# Mutating a minibinder against an excisionase family DNA-binding protein

Target, an excisionase family DNA-binding protein from Actinomycetes: MRTLEASSVPQRELDELSTLAERLPEHSPLRECLVNLRDSVVAGQDFSFVANEQQLTPSAAAKIIGVSRGHVYKLMDSNALPFVRVGNDRRTTFGDVQAFIAGQQDERQKMAVRAAHPSRTRETARAEQQG

Starting minibinder, 83 residues: DNIYYFRFTKEGLYIPHIKDGKITYFKIDNGEHAKLFFEAFFESDSFAEMLRRLSKALDFFEKNGEIKSEEDFKKAYEYVFSN

In silico complex, binder last:
């Protein structure tokens, strides 16, 4: 796996990426990916390509999730984020971190839908204690 | 950080993109096409090399259509990844 610095990408390569994206059908997932990559580089964001099985430290997982390292340990302790031990250290995977983020995002959307439909939300709120 | 990851499945290549704690997915449905794009993204040493490989992959697909056999994949791979 390699991190590429946004500052190392000259404008001509950004223009070439745009041209490649235009060769793909409008709304194709690959075109959307290429446009997203271009916009990220223009915004000065570094990027990495990582396999799902890539092991991550708690610190790396924290950066990806957007929480503290200590919070990641709490997620691991509560079995919300799977991990393995490597000596005195813990490791998770990108695939597990991705599944955690996707699960949180989906639960937030379900809560928003329930709030928009009071009859169903009232029954669920009694059961779940929404706070 | 802006992070692109690969999830290769029998149904295609998923590229999750994580930004600001939100996740979106790009799915490439053709399995052999997904394999070529995965190699271009993952194995390239520079942005320029990645672009060249993507361009050659698109050239191949536009000329030859879908990759439906191991033999077609080998031809596509050699075309895309040879110098």
């Amino acid at each position: 796996m390699r991190t590429l610095e946004a500052s190392s990408v000259p404008q001509r390569e950004l223009d070439e990426l745009s041209t490649l994206a235009e060769r793909l059908p409008e709304h194709s997932p690959l075109r959307e990916c290429l446009v997203n990559l271009r916009d990220s580089v223009v915004a000065g964001q570094d990027f990495s390509f990582v396999a799902n099985e890539q092991q991550l430290t708690p610190s790396a997982a924290a950066k990806i999730i957007g929480v503290s390292r200590g919070h990641v340990y709490k997620l691991m302790d509560s079995n919300a984020l799977p991990f393995v031990r490597v000596g005195n250290d813990r490791r998770t995977t990108f695939g597990d971190v991705q599944a955690f983020i996707a699960g949180q995002q989906d639960e937030r959307q379900k809560m928003a839908v329930r709030a928009a439909h009071p009859s169903r939300t009232r029954e669920t709120a009694r059961a779940e204690q929404q706070g | 950080d802006n992070i692109y990851y690969f999830r290769f499945t029998k149904e295609g290549l998923y590229i999750p993109h994580i930004k600001d704690g939100k996740i979106t997915y790009f799915k490439i449905d053709n399995g052999e096409h997904a394999k070529l794009f995965f190699e271009a993204f993952f194995e390239s040493d520079s942005f320029a090399e990645m672009l060249r490989r993507l361009s050659k992959a698109l050239d191949f697909f536009e000329k030859n259509g879908e990759i439906k056999s191991e033999e077609d994949f080998k031809k596509a791979y050699e075309y895309v990844f040879s110098n």

The site combines a target strand, F47 to A51, with a helical surface bearing target L17, L20, L24, L30, C33, L34 and L37. Charged target residues, including E13 and R23, border these nonpolar side chains. The binder's first strand pairs with the target strand, while its two helices cover the nonpolar surface.

All structures and outcomes here are computed, and none has been checked by experiment. Each candidate is compared with the parent sequence, the best design up to that point. Mutations are always in the binder, and target residues are labelled as such.

## 1. F8Y/F42S

F8Y/F42S is favored by the calculation and becomes the parent sequence. In the first strand, F8 has no steady contact, whereas Y8 lies against target A51 and forms backbone hydrogen bonds with target V50 and N52. In the first helix, S42 gives up the packing of F42 against target F49, V50 and A51, only grazing target R2 and F49.

The strand pairing also shifts, with binder Y4 now bonded to target D46 and S48 instead of S48 and V50. Longer pairing may outweigh the lost ring, but neither mutation is tested alone.

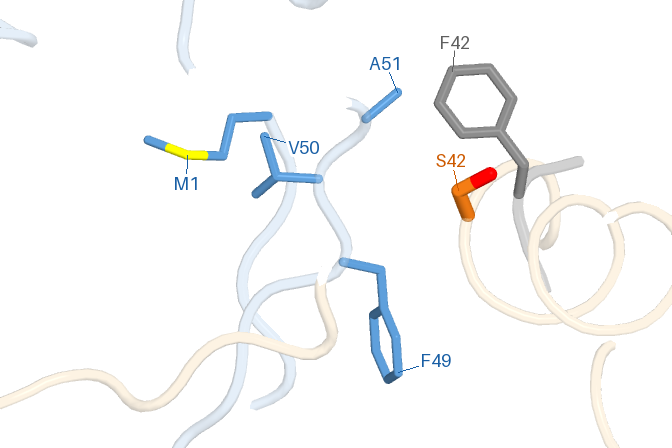
F42S beside target M1, F49, V50 and A51, with the old side chain gray, the new one orange and target residues blue. These views use one predicted model apiece and draw its polar contacts as dashes; some don't hold up in repeat predictions, and the text doesn't count them.

## 2. Y4F/F38W

Predicted affinity is about the same with Y4F/F38W, so the parent sequence stays. F4 keeps the first strand's backbone bonds to target D46 and S48 and rests against target S40, Q45 and F47, suggesting that the hydroxyl is dispensable. In the first helix, W38 covers target F49, V50 and A51 just as F38 does, so its larger ring finds no new partner.

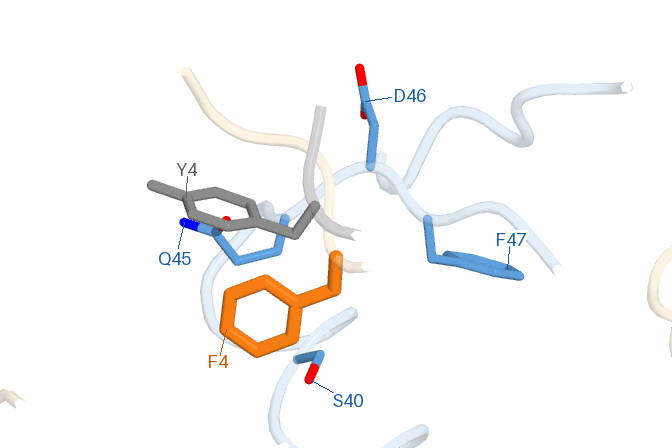
Y4F with target S40, Q45, D46 and F47.

## 3. D1S/F41M

D1S/F41M outperforms the parent sequence in silico and is carried forward. In the first helix, M41 retains the contacts of F41 with target C33 and F49 but drops target L34. At the N terminus, S1 brushes target D46, where D1 has no lasting contact. Elsewhere, binder R7 gains target Q98 and binder M50 gains target F49.

Flexible methionine may let the surfaces settle together, and removing a negative charge near target D46 could also help. The pair does not separate these possibilities.

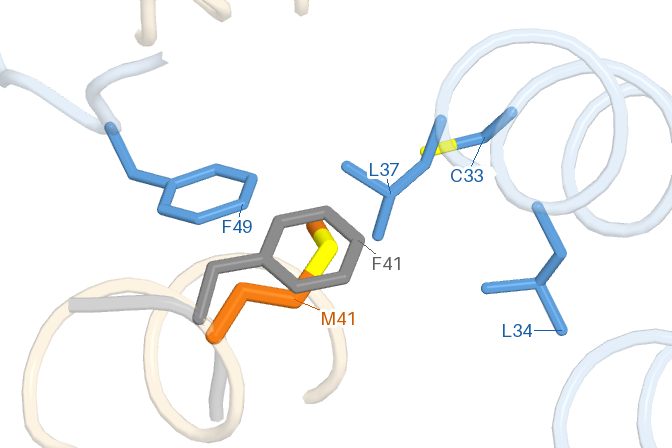
F41M among target C33, L34, L37 and F49.

## 4. F26W/F61W

The calculation is essentially indifferent to F26W/F61W, which is not kept. W26 in the third strand reaches target E32, where F26 has no steady partner. W61 in the second helix packs against target L24 and L30, while F61 only skims the latter. Binder I15 loses target N36, and the added aromatic surface brings no net predicted gain.

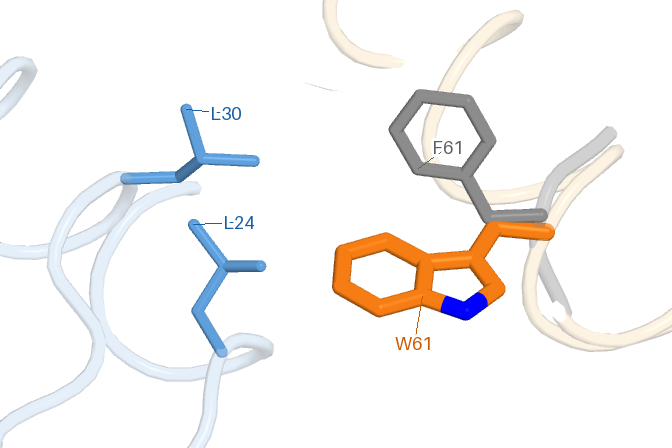
F61W next to target L24 and L30.

## 5. N2G/F37N

N2G/F37N is predicted to be harmless but no better, and the parent sequence stands. Loop position 2 stays at the fringe, near target Q45. In the first helix, F37 touches target L24, L30 and L34, while the smaller, polar N37 reaches only target L30. New packing elsewhere, including binder F6 on target F47 and binder L13 on target C33, may offset the lost leucine contacts.

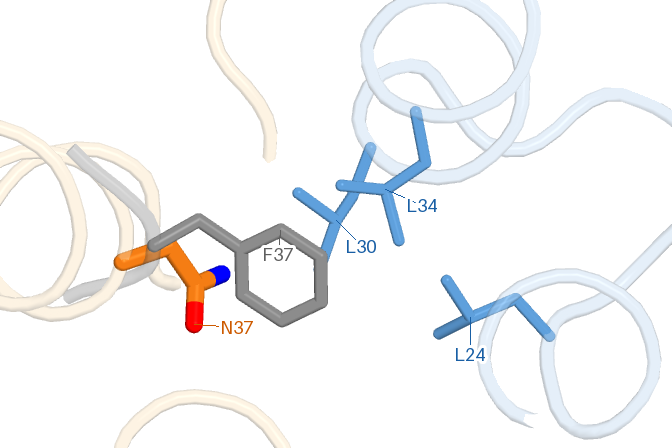
F37N with target L24, L30 and L34.

## 6. T9Y/H17M

T9Y/H17M leaves predicted affinity roughly level and is set aside. In the first strand, Y9 meets target N52 just as T9 does. In the second strand, the contact of H17 with target N36 fades to a light touch with methionine. Neither extra bulk at position 9 nor the histidine contact appears decisive.

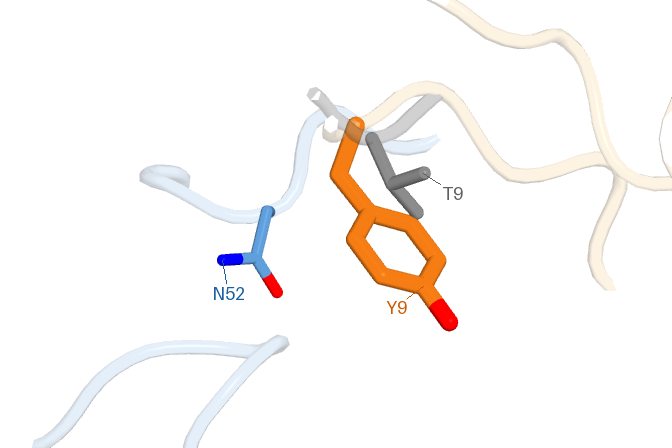
T9Y beside target N52.

## 7. P16N/L51K

Predicted affinity falls with P16N/L51K, and the candidate is dropped. L51 in the second helix lies against target E13, E16, L17 and L20. K51 forms salt bridges to both glutamates but leaves both leucines. In the second strand, N16 loses the backbone hydrogen bond that P16 makes to target N36.

The binder also shifts on the target, with binder I3 moving to target V50 and I64. Exposed salt bridges may be poor compensation for nonpolar packing, although the proline replacement could also be responsible.

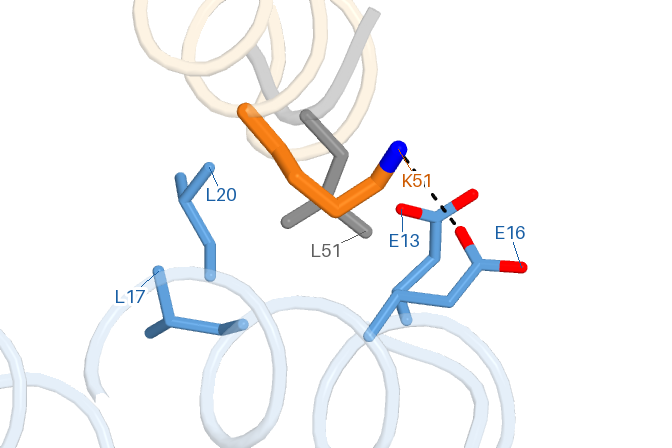
L51K with target E13, E16, L17 and L20.

## 8. D45Y/E62K

D45Y/E62K performs about as well as the parent sequence in silico and is not adopted. Loop residue D45 trades a salt bridge to target R2 for a glancing tyrosine contact. In the second helix, E62 forms a salt bridge with target R23, while K62 has no steady partner. Both bridges seem dispensable, perhaps because water competes for charges at the rim.

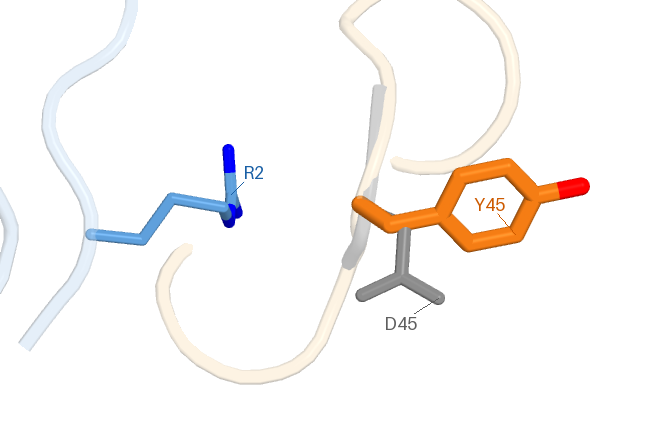
D45Y near target R2.

## 9. N2H/F6M

With N2H/F6M, predicted affinity hardly moves, and the parent sequence is retained. H2 remains marginal, near target D46. In the first strand, M6 preserves the backbone bonds of F6 to target S48 and V50 and its packing with target C33 and F49, but loses target L37. Methionine appears to be an adequate nonpolar substitute while the strand pairing holds.

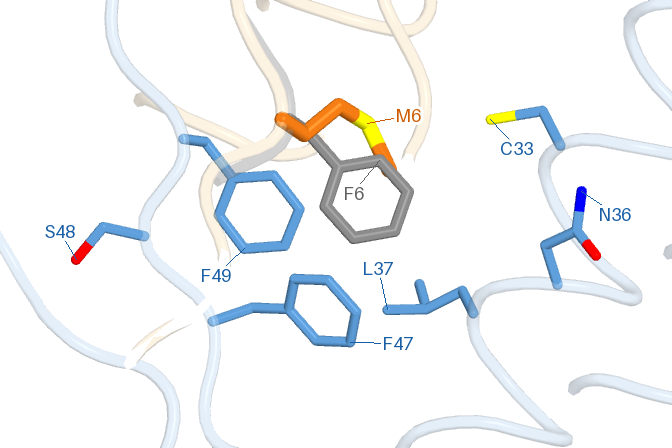
F6M among target C33, N36, L37, F47, S48 and F49.

## 10. Y4Q/E62Y

Y4Q/E62Y is neutral in the calculation and goes no further. Q4 gives up the contact of Y4 with target S40, adds a hydrogen bond to target Q45 and keeps the backbone bonds to target D46 and S48. This suggests that the backbone matters more here than the ring. Y62 loses the salt bridge to target R23, again without an evident net cost.

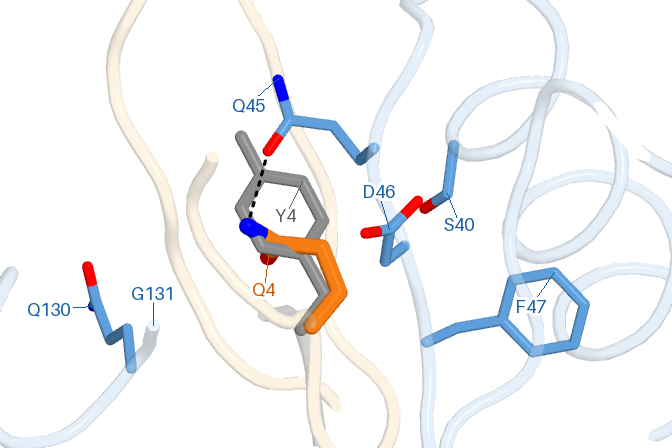
Y4Q with target S40, Q45, D46 and F47.

## 11. F6L/L58G

F6L/L58G is strongly disfavored by the calculation and is discarded. The binder cannot be placed reliably, so its new contacts are unknown. In the parent sequence, F6 sits against target C33, L37 and F49, and L58 in the second helix against target L20, R23 and L24.

Glycine removes that side chain and tends to destabilize helices, a plausible cause of the large drop. A contribution from F6L cannot be excluded.

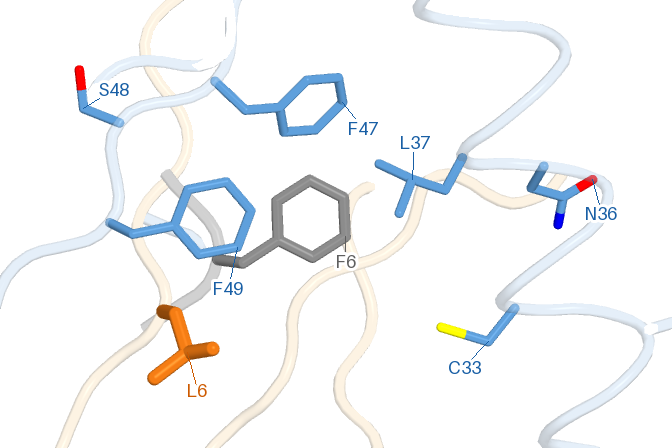
The site of F6L, with target C33, N36, L37, F47, S48 and F49.

## 12. I3T/N64Y

I3T/N64Y makes no appreciable difference to predicted affinity and is not kept. Loop residue I3 touches target T3, D46 and F47, while the smaller threonine keeps only target F47. Position 64 in the second helix makes no steady contact as either residue. Both positions appear peripheral.

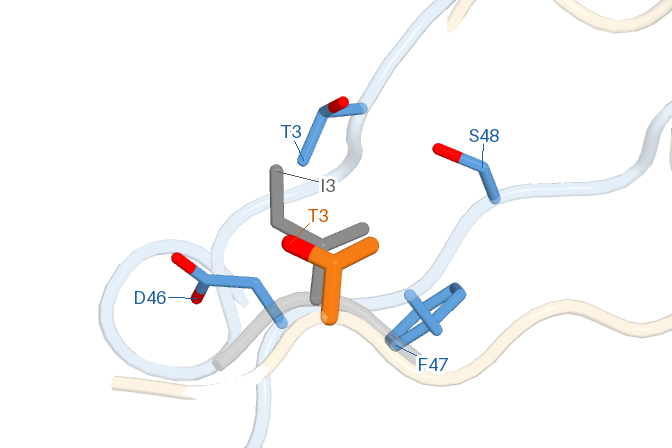
I3T beside target T3, D46, F47 and S48.

## 13. T9S/L58I

Predicted affinity rises with T9S/L58I, which becomes the parent sequence. S9 still meets target N52, and I58 covers target L20, R23 and L24 as leucine does. Elsewhere, binder R7 gains a hydrogen bond to target N52 and binder L13 reaches target C33, while some packing is lost, including binder F6 on target C33.

The mutated residues keep their partners, so their contacts do not explain the gain. A subtle change in fit could come from either mutation.

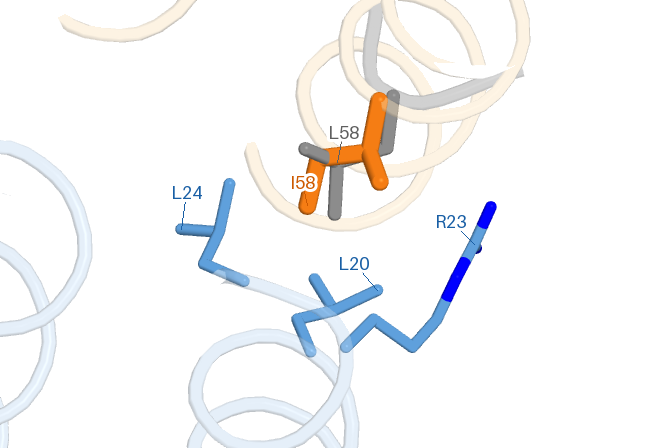
L58I with target L20, R23 and L24.

## 14. I3T/H33D

I3T/H33D underperforms in silico, leaving the parent sequence in place. Threonine at position 3 again keeps target F47 and loses target T3. In the first helix, D33 only grazes target L30, as H33 does, but binder L13 and I28 both lose target C33.

Since I3T is tolerated in candidate 12, a negative charge beside the nonpolar patch is the likelier cause. That inference is tentative, because both the parent sequence and the accompanying mutation differ.

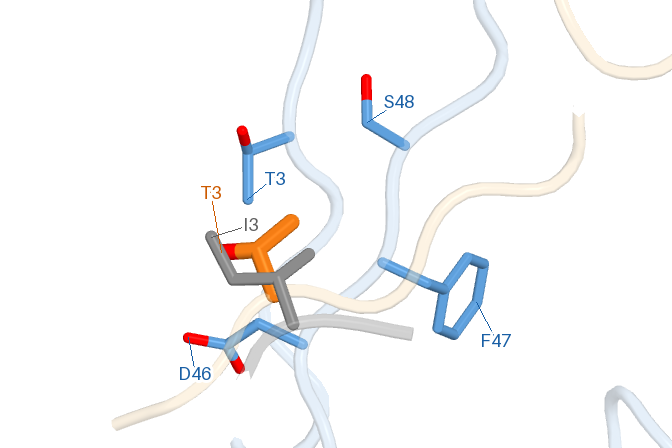
I3T with target T3, D46, F47 and S48 around it.

## 15. Y4F/I58P

Predicted affinity is far lower for Y4F/I58P, which is rejected. F4 keeps the packing and backbone bonds of Y4, and P58 still touches target L20, R23 and L24. Elsewhere, binder F6 and P16 lose target N36, and binder F37 loses target L24.

Contacts at the mutated positions do not account for so large a loss. Y4F is tolerated in candidate 2, so suspicion falls on proline, which lacks the backbone hydrogen bond donor a helix needs and may distort the second helix.

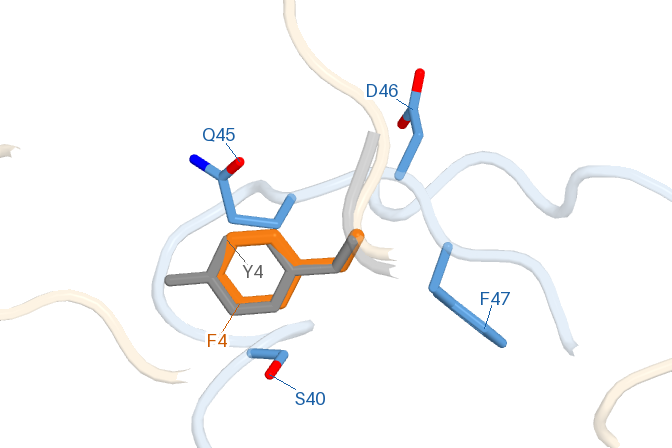
Y4F beside target S40, Q45, D46 and F47.

## 16. Y14E/F38N

Y14E/F38N is predicted to be harmful and is not carried forward. In the second strand, E14 loses only the faint touch of Y14 on target N52. N38 loses all the packing of F38 against target F49, V50 and A51, and the hydrogen bonds from binder R7 to target N52 and binder P16 to target N36 also disappear.

Together with the tolerated tryptophan in candidate 2, this suggests that position 38 needs a large nonpolar side chain, though Y14E may contribute.

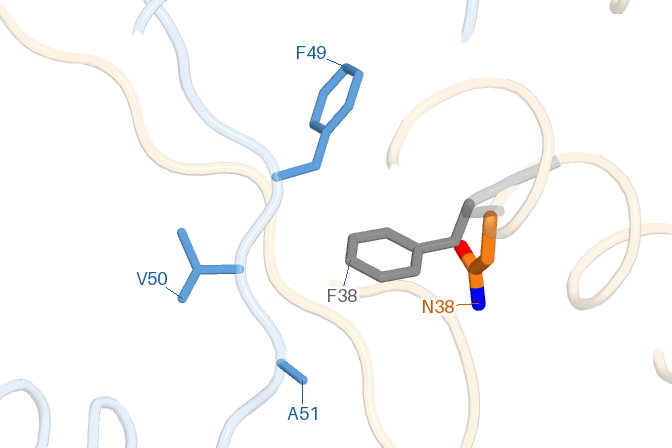
F38N with target F49, V50 and A51.

## The resulting design

Candidate 13 is the best overall, carrying D1S/F8Y/T9S/F41M/F42S/L58I. It far outperforms the starting design in silico, and its interface is predicted with confidence.

Final sequence: SNIYYFRYSKEGLYIPHIKDGKITYFKIDNGEHAKLFFEAMSESDSFAEMLRRLSKAIDFFEKNGEIKSEEDFKKAYEYVFSN

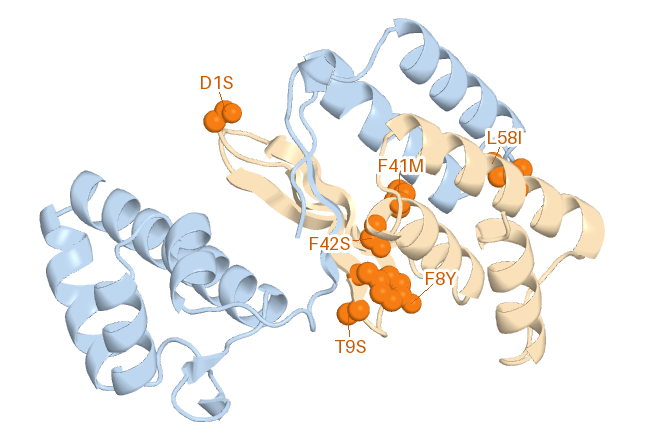
The final complex, with the target pale blue, the binder pale orange and side chains that differ from the start as orange spheres.

## What this target wants from a binder

The predictions favor an extended strand pairing, with the backbones of binder positions 4, 6 and 8 bonded to target D46, S48, V50 and N52. Position 4 accepts tyrosine, phenylalanine or glutamine, and position 6 suits phenylalanine or methionine. Around target F49, the favored designs have an aromatic residue at position 38, methionine at 41 and serine at 42, the last introduced together with Y8.

On the target's helical surface, the predictions favor nonpolar side chains from an intact second helix: binder F47, M50, L51 and isoleucine or leucine at 58. Binder S55 and D59 supply polar contacts to target R23, while the salt bridges from positions 45 and 62 appear optional. Enlarging aromatic residues brings no predicted benefit.

With the caution that every mutation is tested in a pair, the predictions argue against glycine or proline at position 58, a small polar residue at 38, charges beside the target's leucines at 33 or 51, and losing the backbone hydrogen bond from position 16 to target N36.